# Minibinder designs against CheD

The target is the probable chemoreceptor glutamine deamidase CheD from Planctomycetia. Proteins of this family modify the receptors used in bacterial chemotaxis.

Target sequence: MIDGGERLQLVTTGEAVVKIGELGLAGGAGVLRTLLGSCIGLCVYDRQRRIGGLAHIVLPDSHGRQDSLGKYADTAVPELIRQITLAGGRAGSLNAKIAGGADMFAAAKTMTVGSQNRTAVLACLKLRDIPVLKDHCGGEQGRRMYFFPETGRVRIEIVGQEPVDL

The starting design is a helical minibinder of 88 residues: SALEKFLKYLEKVGDETLELLFNEYVQVKKYLIDVKKRTGGLDKEARERFKIEKKILKKMKKIVREKSGDKEAEELLEAFEKQLDELQ

Predicted starting complex, target first:
Amino acid sequence: MIDGGERLQLVTTGEAVVKIGELGLAGGAGVLRTLLGSCIGLCVYDRQRRIGGLAHIVLPDSHGRQDSLGKYADTAVPELIRQITLAGGRAGSLNAKIAGGADMFAAAKTMTVGSQNRTAVLACLKLRDIPVLKDHCGGEQGRRMYFFPETGRVRIEIVGQEPVDL
Amino acid sequence: SALEKFLKYLEKVGDETLELLFNEYVQVKKYLIDVKKRTGGLDKEARERFKIEKKILKKMKKIVREKSGDKEAEELLEAFEKQLDELQ
């Protein structure tokens, strides 16, 4: 059976929230945002067509689960590529920016949930030859991530710190 | 439901750390329920994630106590912990 899957609506104006385990797709003057802790916010972007998506990835590996494609690194990466392609993007033109992956418990002596998520996302992107332009991960605090497809910019906000553009 | 009541509390307080912790708690708990349903128990990886869920709830309780001392919110978190413990 060929799974054509559903098309995500392309957000072209205003701001939309990508909730934990979800995917969002945007172009034009649309803005996607998400709030990250140990999860990874993955932005995949076609610069030429100014179309991209944002996934809020919770766990590194689906183990074949299909409950939410955005929830796992191994399902979210191919699904973002598919959605961008359906919206007119090209897989060969994609780049990525990632953020999040914090150690929310300050137990950084061993591998953490945040570092596990980051490692899995990076491995999935490398497998698909998608270059990672920016990586704003780690630390111990949550952060807001905003994606602006019109320019390709990603803004990161952490309480008590100046905003950073990636 | 207890979930809905706690979500209303989160909206009232507006604390980003609590919102983040709660969202992660819910999604990982759903994952743990699925693992137990499919295999009848928690394997080593899932048990590690279960311990993290306990830590998330503990941190949430501390924040609720320090920020407002809202006893209803604390009771909701105690109920969540009891539900989580049923996965052992």

The site on CheD consists mostly of loops. It offers hydrophobic side chains such as Ile20, Leu35, Phe105 and Val113, a short loop stretch from Gly37 to Cys39, and charged residues including Lys19, Arg65, Asp67, Lys71 and Arg144. The starting binder meets it with helices 2 and 3.

The structures, and the effect of every swap on binding, are computed rather than measured. Each design is built from the running best, initially the starting design, and compared with it.

## The faces of helices 2 and 3

Design 1 carries p.Glu24Leu, which is predicted to weaken binding greatly. In the starting design, Glu24 on helix 2 rests against the target's Ile20, Gly37, Ser38 and Cys39. It hydrogen bonds to the backbone of Gly37 and Ser38 and to the Ser38 side chain. The leucine variant cannot be placed reliably on the target, but its hydrocarbon side chain could make none of those bonds, which probably explains the loss.

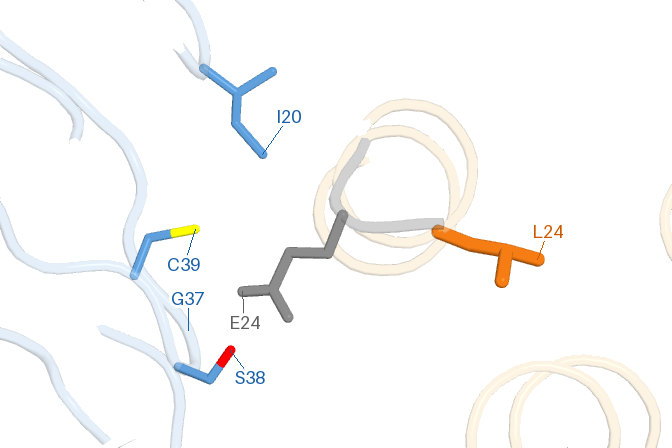
The swap p.Glu24Leu, with the old side chain in gray, the new one in orange, and target Ile20, Gly37, Ser38 and Cys39 in blue. Each close-up shows one of several predicted models, with close polar atoms joined by dashes; the text counts only contacts that most of the models share.

In design 2, p.Arg49Leu is expected to reduce affinity. Binder Arg49, on helix 3, lies against target Val113 and hydrogen bonds to target Gln116. The variant's binding mode is uncertain. Leucine might keep some hydrophobic contact, so the missing reach and polar tip are the likelier cause.

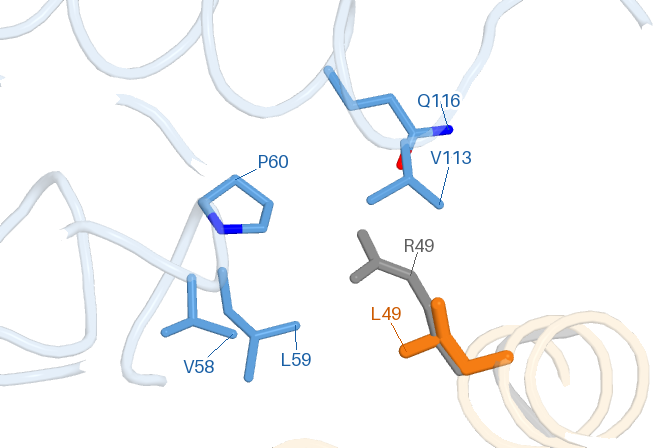
The swap p.Arg49Leu beside target Val58, Leu59, Val113 and Gln116.

Design 3 makes the swap p.Leu20Phe and is predicted to diminish binding. Leu20 of helix 2 nestles against the target's Leu35, Leu36 and Gly37. No dependable arrangement emerges with phenylalanine. Both residues are hydrophobic, which suggests that the larger, rigid ring is a poor fit here.

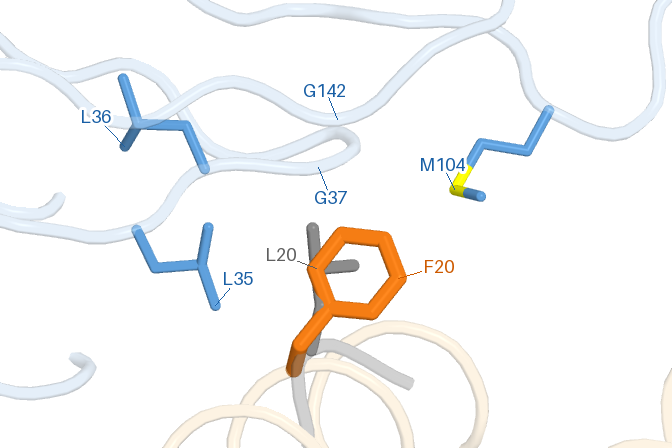
The swap p.Leu20Phe among target Leu35, Leu36, Gly37, Met104 and Gly142.

With p.Asp34Lys, design 4 is predicted to weaken binding. Asp34, toward the end of binder helix 2, forms a salt bridge with target Arg65. The lysine's contacts are unresolved, but reversing the charge would presumably replace that attraction with repulsion.

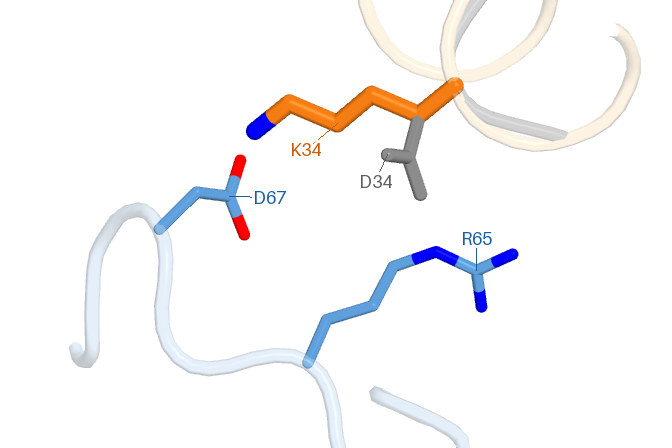
The swap p.Asp34Lys near target Arg65 and Asp67.

Design 5 tries p.Asp34Gln at the same position, a swap that is expected to reduce affinity. This variant also lacks a reliable placement. Glutamine is polar but neutral, so the two results together suggest that target Arg65 favors a negatively charged partner, and that merely avoiding a positive one is not enough.

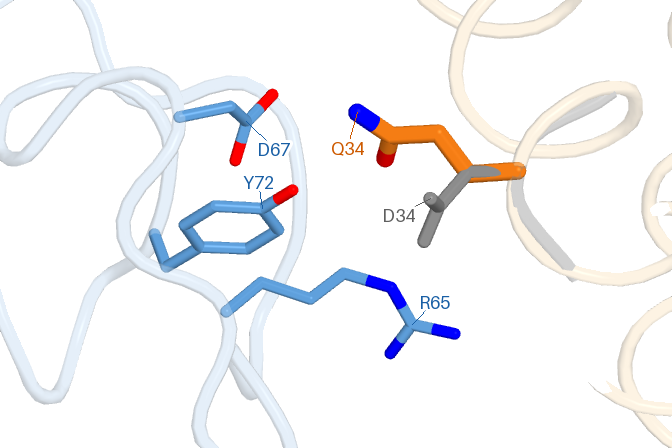
The swap p.Asp34Gln with target Arg65, Asp67 and Tyr72.

The swap in design 6, p.Glu24Phe, is predicted to diminish binding. Where the ring would sit is unclear. Like leucine, phenylalanine cannot reproduce the glutamate's hydrogen bonds to target Gly37 and Ser38, and its extra surface apparently fails to make up for them.

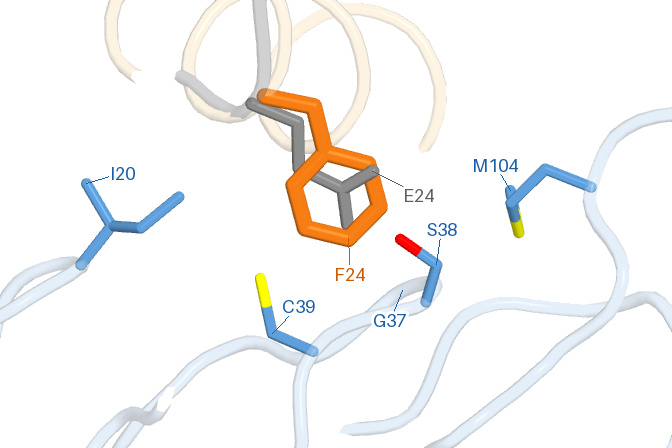
The swap p.Glu24Phe beside target Ile20, Gly37, Ser38, Cys39 and Met104.

Design 7 introduces p.Asn23Ile, which is expected to reduce affinity. Asn23 on helix 2 touches target Ile20, so a hydrophobic replacement looks reasonable, yet the modelled complex becomes uncertain. Isoleucine branches right next to the backbone, a shape that may be awkward in this spot.

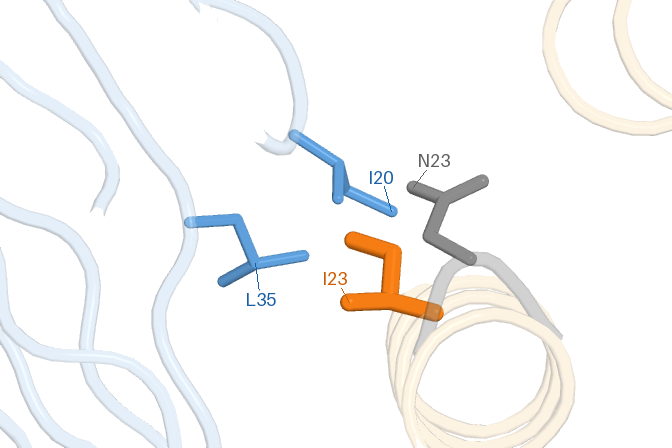
The swap p.Asn23Ile next to target Ile20 and Leu35.

In design 8, p.Ile56Phe is predicted to weaken binding. Binder Ile56 meets target Phe105, as do its helix 3 neighbors Ile52, Lys55 and Lys59. The variant yields no trustworthy geometry. Two aromatic rings can pack well together, but here the new one may crowd the space that the target's ring occupies.

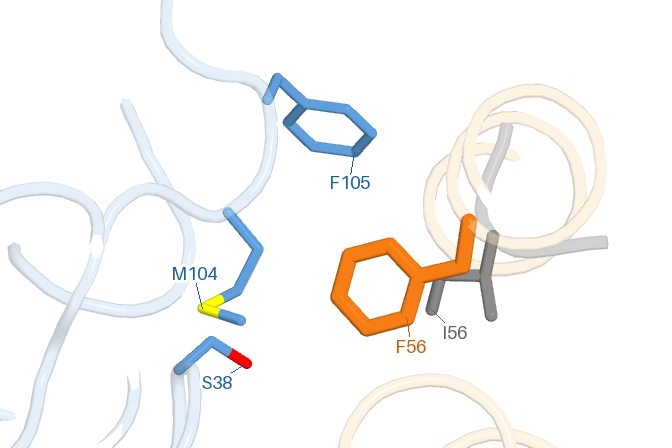
The swap p.Ile56Phe with target Ser38, Met104 and Phe105.

Design 9, bearing p.Asn23Phe, is predicted to diminish binding. A bulky ring replaces the small amide beside target Ile20, and its contacts cannot be assigned. It may simply be too large for the gap. The starting design remains the running best.

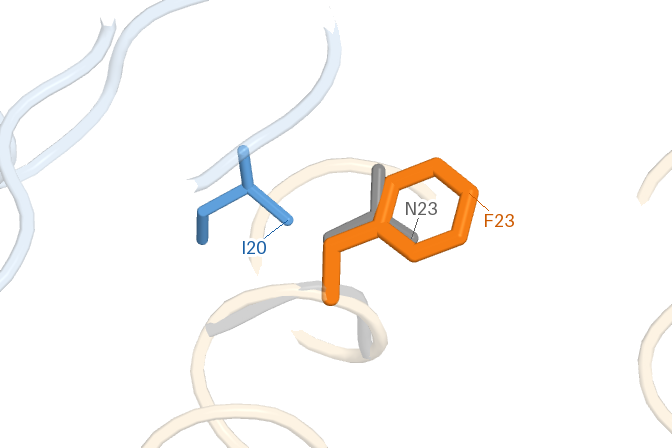
The swap p.Asn23Phe beside target Ile20.

## The rim of helix 3 and the patch around target Lys71

Design 10 carries p.Glu45Lys, which is expected to enhance affinity. Position 45 lies on helix 3 at the rim of the interface: the glutamate only grazes target His63, and the lysine only grazes target Thr110. The binder as a whole shifts. Its Glu11 gains a salt bridge to target Lys19, and its Leu20 and Glu24 both reach target Met104. In exchange, Leu20 leaves target Leu36 and Gly37, and Glu24 loses its hydrogen bond to the Gly37 backbone. The lysine's own slight contact does not explain the gain. This design becomes the running best.

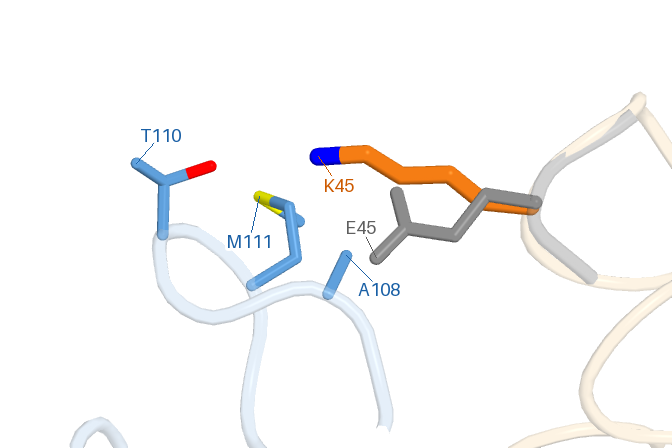
The swap p.Glu45Lys near target Ala108, Thr110 and Met111.

Design 11 combines p.Gln27Phe with p.Lys45Leu and is predicted to weaken binding sharply. In the running best, Gln27 on helix 2 lies against target Cys39, Val58 and Val113, and hydrogen bonds to target Ser38 and the Val58 backbone. Phenylalanine instead contacts target Ile20, Val58 and Lys71, with no hydrogen bonds. Binder Leu45 finds no consistent partner, and binder Glu24 loses a contact with target Phe105. Losing the glutamine's bonds is a plausible cause, but the effects of the two swaps cannot be separated. Neither is kept.

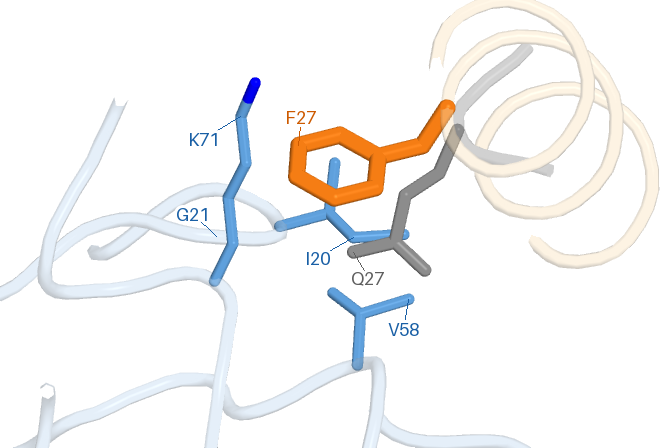
The swap p.Gln27Phe among target Ile20, Gly21, Val58 and Lys71.

In design 12, p.Lys30Glu is predicted to boost binding greatly. Lys30 on helix 2 touches target Leu59 and Tyr72, hydrogen bonds to that tyrosine and forms a salt bridge with target Asp67. However, it also sits close to the target's positively charged Arg65 and Lys71. Glutamate forms a salt bridge with Lys71 and lies along target Val58 and Leu59, while binder Ile52 picks up target Ala107. Turning repulsion into attraction probably outweighs the bonds given up. The running best now carries both Glu30 and Lys45.

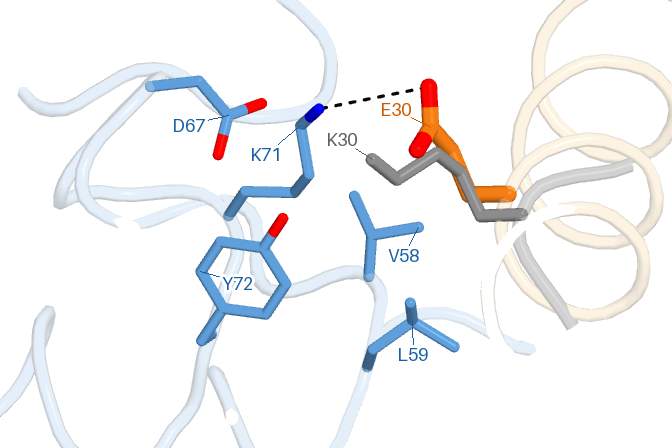
The swap p.Lys30Glu with target Val58, Leu59, Asp67, Lys71 and Tyr72.

Design 13 restores a starting residue through p.Lys45Glu and is expected to leave affinity about the same. The lysine brushes target Thr110, and the glutamate brushes Thr110 and Met111. Binder Glu16 no longer packs against target Arg144, and binder Asp34 loses a hydrogen bond to target His63. The charge at position 45 thus seems to matter little once Glu30 is present. The running best keeps Lys45.

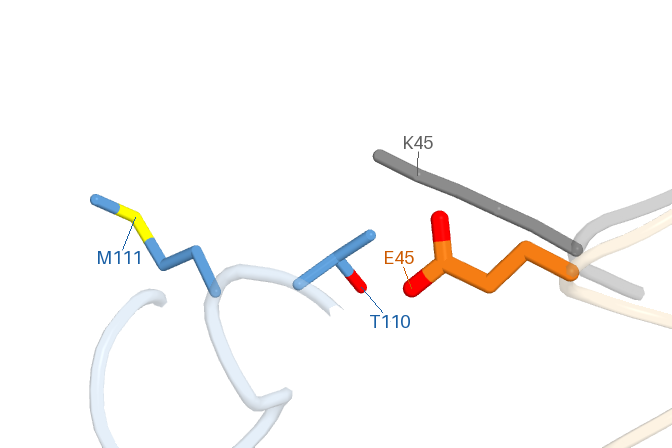
The swap p.Lys45Glu near target Thr110 and Met111.

## The middle of helix 2 and the binder's periphery

With p.Glu24Tyr, design 14 is expected to reduce affinity substantially. In the running best, binder Glu24 hydrogen bonds to both the backbone and the side chain of target Ser38, and touches target Phe105. Tyrosine retains only the Phe105 contact. Binder Gln27 gains packing against Ser38, but helix 3 loses ground: Ile52 parts from target Phe105 and Ala107, and Lys59 from Phe105. All three replacements at position 24 point to a preference for a carboxylate at the Ser38 loop, which even tyrosine's hydroxyl does not appear to satisfy.

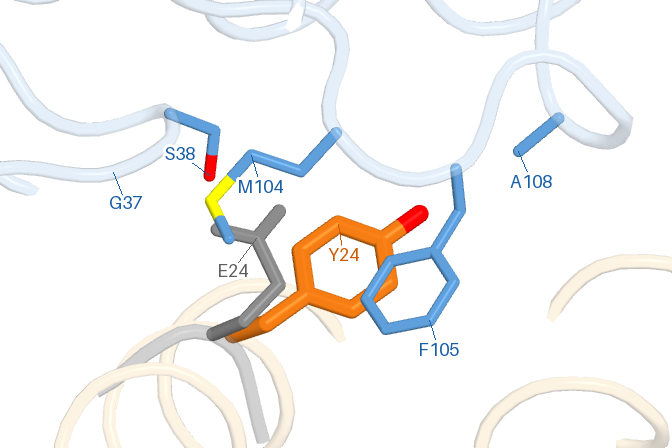
The swap p.Glu24Tyr beside target Gly37, Ser38, Met104, Phe105 and Ala108.

Design 15 pairs p.Leu7Ser with p.Glu53Gly and is predicted to strengthen binding. Neither Leu7 on helix 1 nor Glu53 on helix 3 has a lasting contact with the target. After the swaps, Ser7 just reaches target Lys19, and Gly53 still has no partner. Elsewhere, binder Tyr31 gains contact with target Leu59, and binder Lys45 hydrogen bonds to the backbone of target Met111.

Against those gains, binder Glu30 comes near the like charge of target Asp67, and binder Gln27 loses its hydrogen bond to target Ser38. The binder's Glu16 and Glu24 also lose packing against target Arg144 and Phe105, respectively. These mixed changes do not clearly explain the outcome, and neither swap can be credited alone. Both pass into the running best.

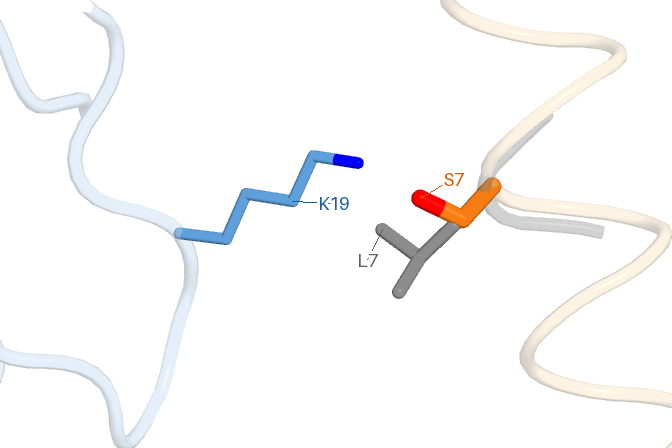
The swap p.Leu7Ser with target Lys19.

Design 16 makes the swap p.Asn23Leu, which is predicted to leave binding essentially unchanged. Binder Asn23 now touches target Ile20 and hydrogen bonds to the backbone of target Leu35, whereas leucine packs against both residues. Binder Glu19 gains a salt bridge to target Arg144, and binder Arg38 a hydrogen bond to target His63, while the bridge from binder Glu11 to target Lys19 disappears. The gains and losses may cancel. Leucine may also fit better than isoleucine or phenylalanine, although those swaps belong to the starting design with its different pose. Asn23 stays.

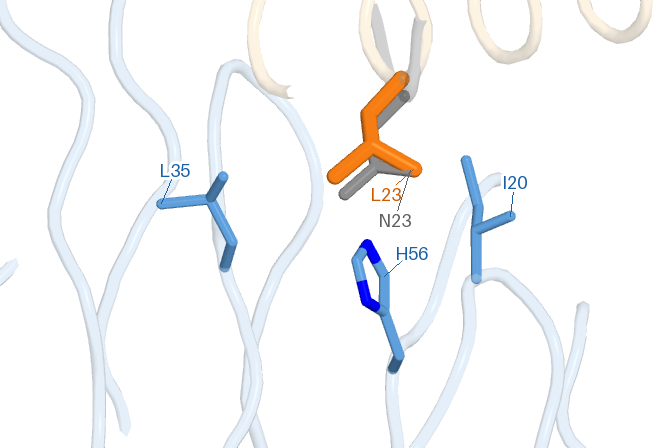
The swap p.Asn23Leu next to target Ile20, Leu35 and His56.

## The whole interface

The best design overall is design 15, which is predicted to bind far more strongly than the start. It carries p.Leu7Ser, p.Lys30Glu, p.Glu45Lys and p.Glu53Gly.

Its sequence: SALEKFSKYLEKVGDETLELLFNEYVQVKEYLIDVKKRTGGLDKKARERFKIGKKILKKMKKIVREKSGDKEAEELLEAFEKQLDELQ

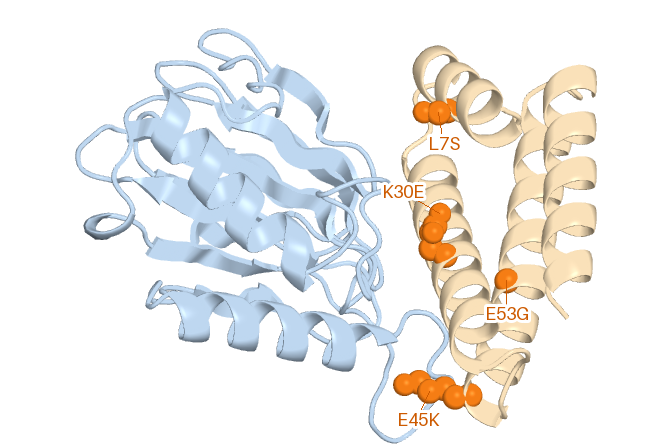
The whole final complex, with the target in pale blue, the binder in pale orange, and the side chains that differ from the start as orange spheres.

The predictions favor three acidic side chains along binder helix 2: Glu24 to hydrogen bond with target Ser38, Glu30 to pair with target Lys71, and Asp34 to pair with target Arg65. Of these, Glu30 accounts for the largest predicted gain from a single swap. Binder Gln27 bonds to the backbone of target Val58 and looks worth keeping, though the evidence comes from a double swap. The binder's Glu11 and Glu16 add modelled salt bridges to target Lys19 and Arg144, but neither position is varied.

For packing, the predictions favor aliphatic residues of moderate size, with binder Leu20 against target Leu35 and Met104, and binder Ile56 against target Phe105. Arginine is preferred to leucine at binder position 49, beside target Val113. Position 23 accepts asparagine or leucine in the final setting, and the benefit of lysine at position 45 depends on the rest of the design.

On the binder, the predictions disfavor hydrophobic or aromatic replacements for Glu24, lysine at position 30, loss of the negative charge at 34, isoleucine at 23, and phenylalanine at 20, 23 or 56. Matching the target's charges and hydrogen bonding groups is expected to serve better than adding hydrophobic bulk.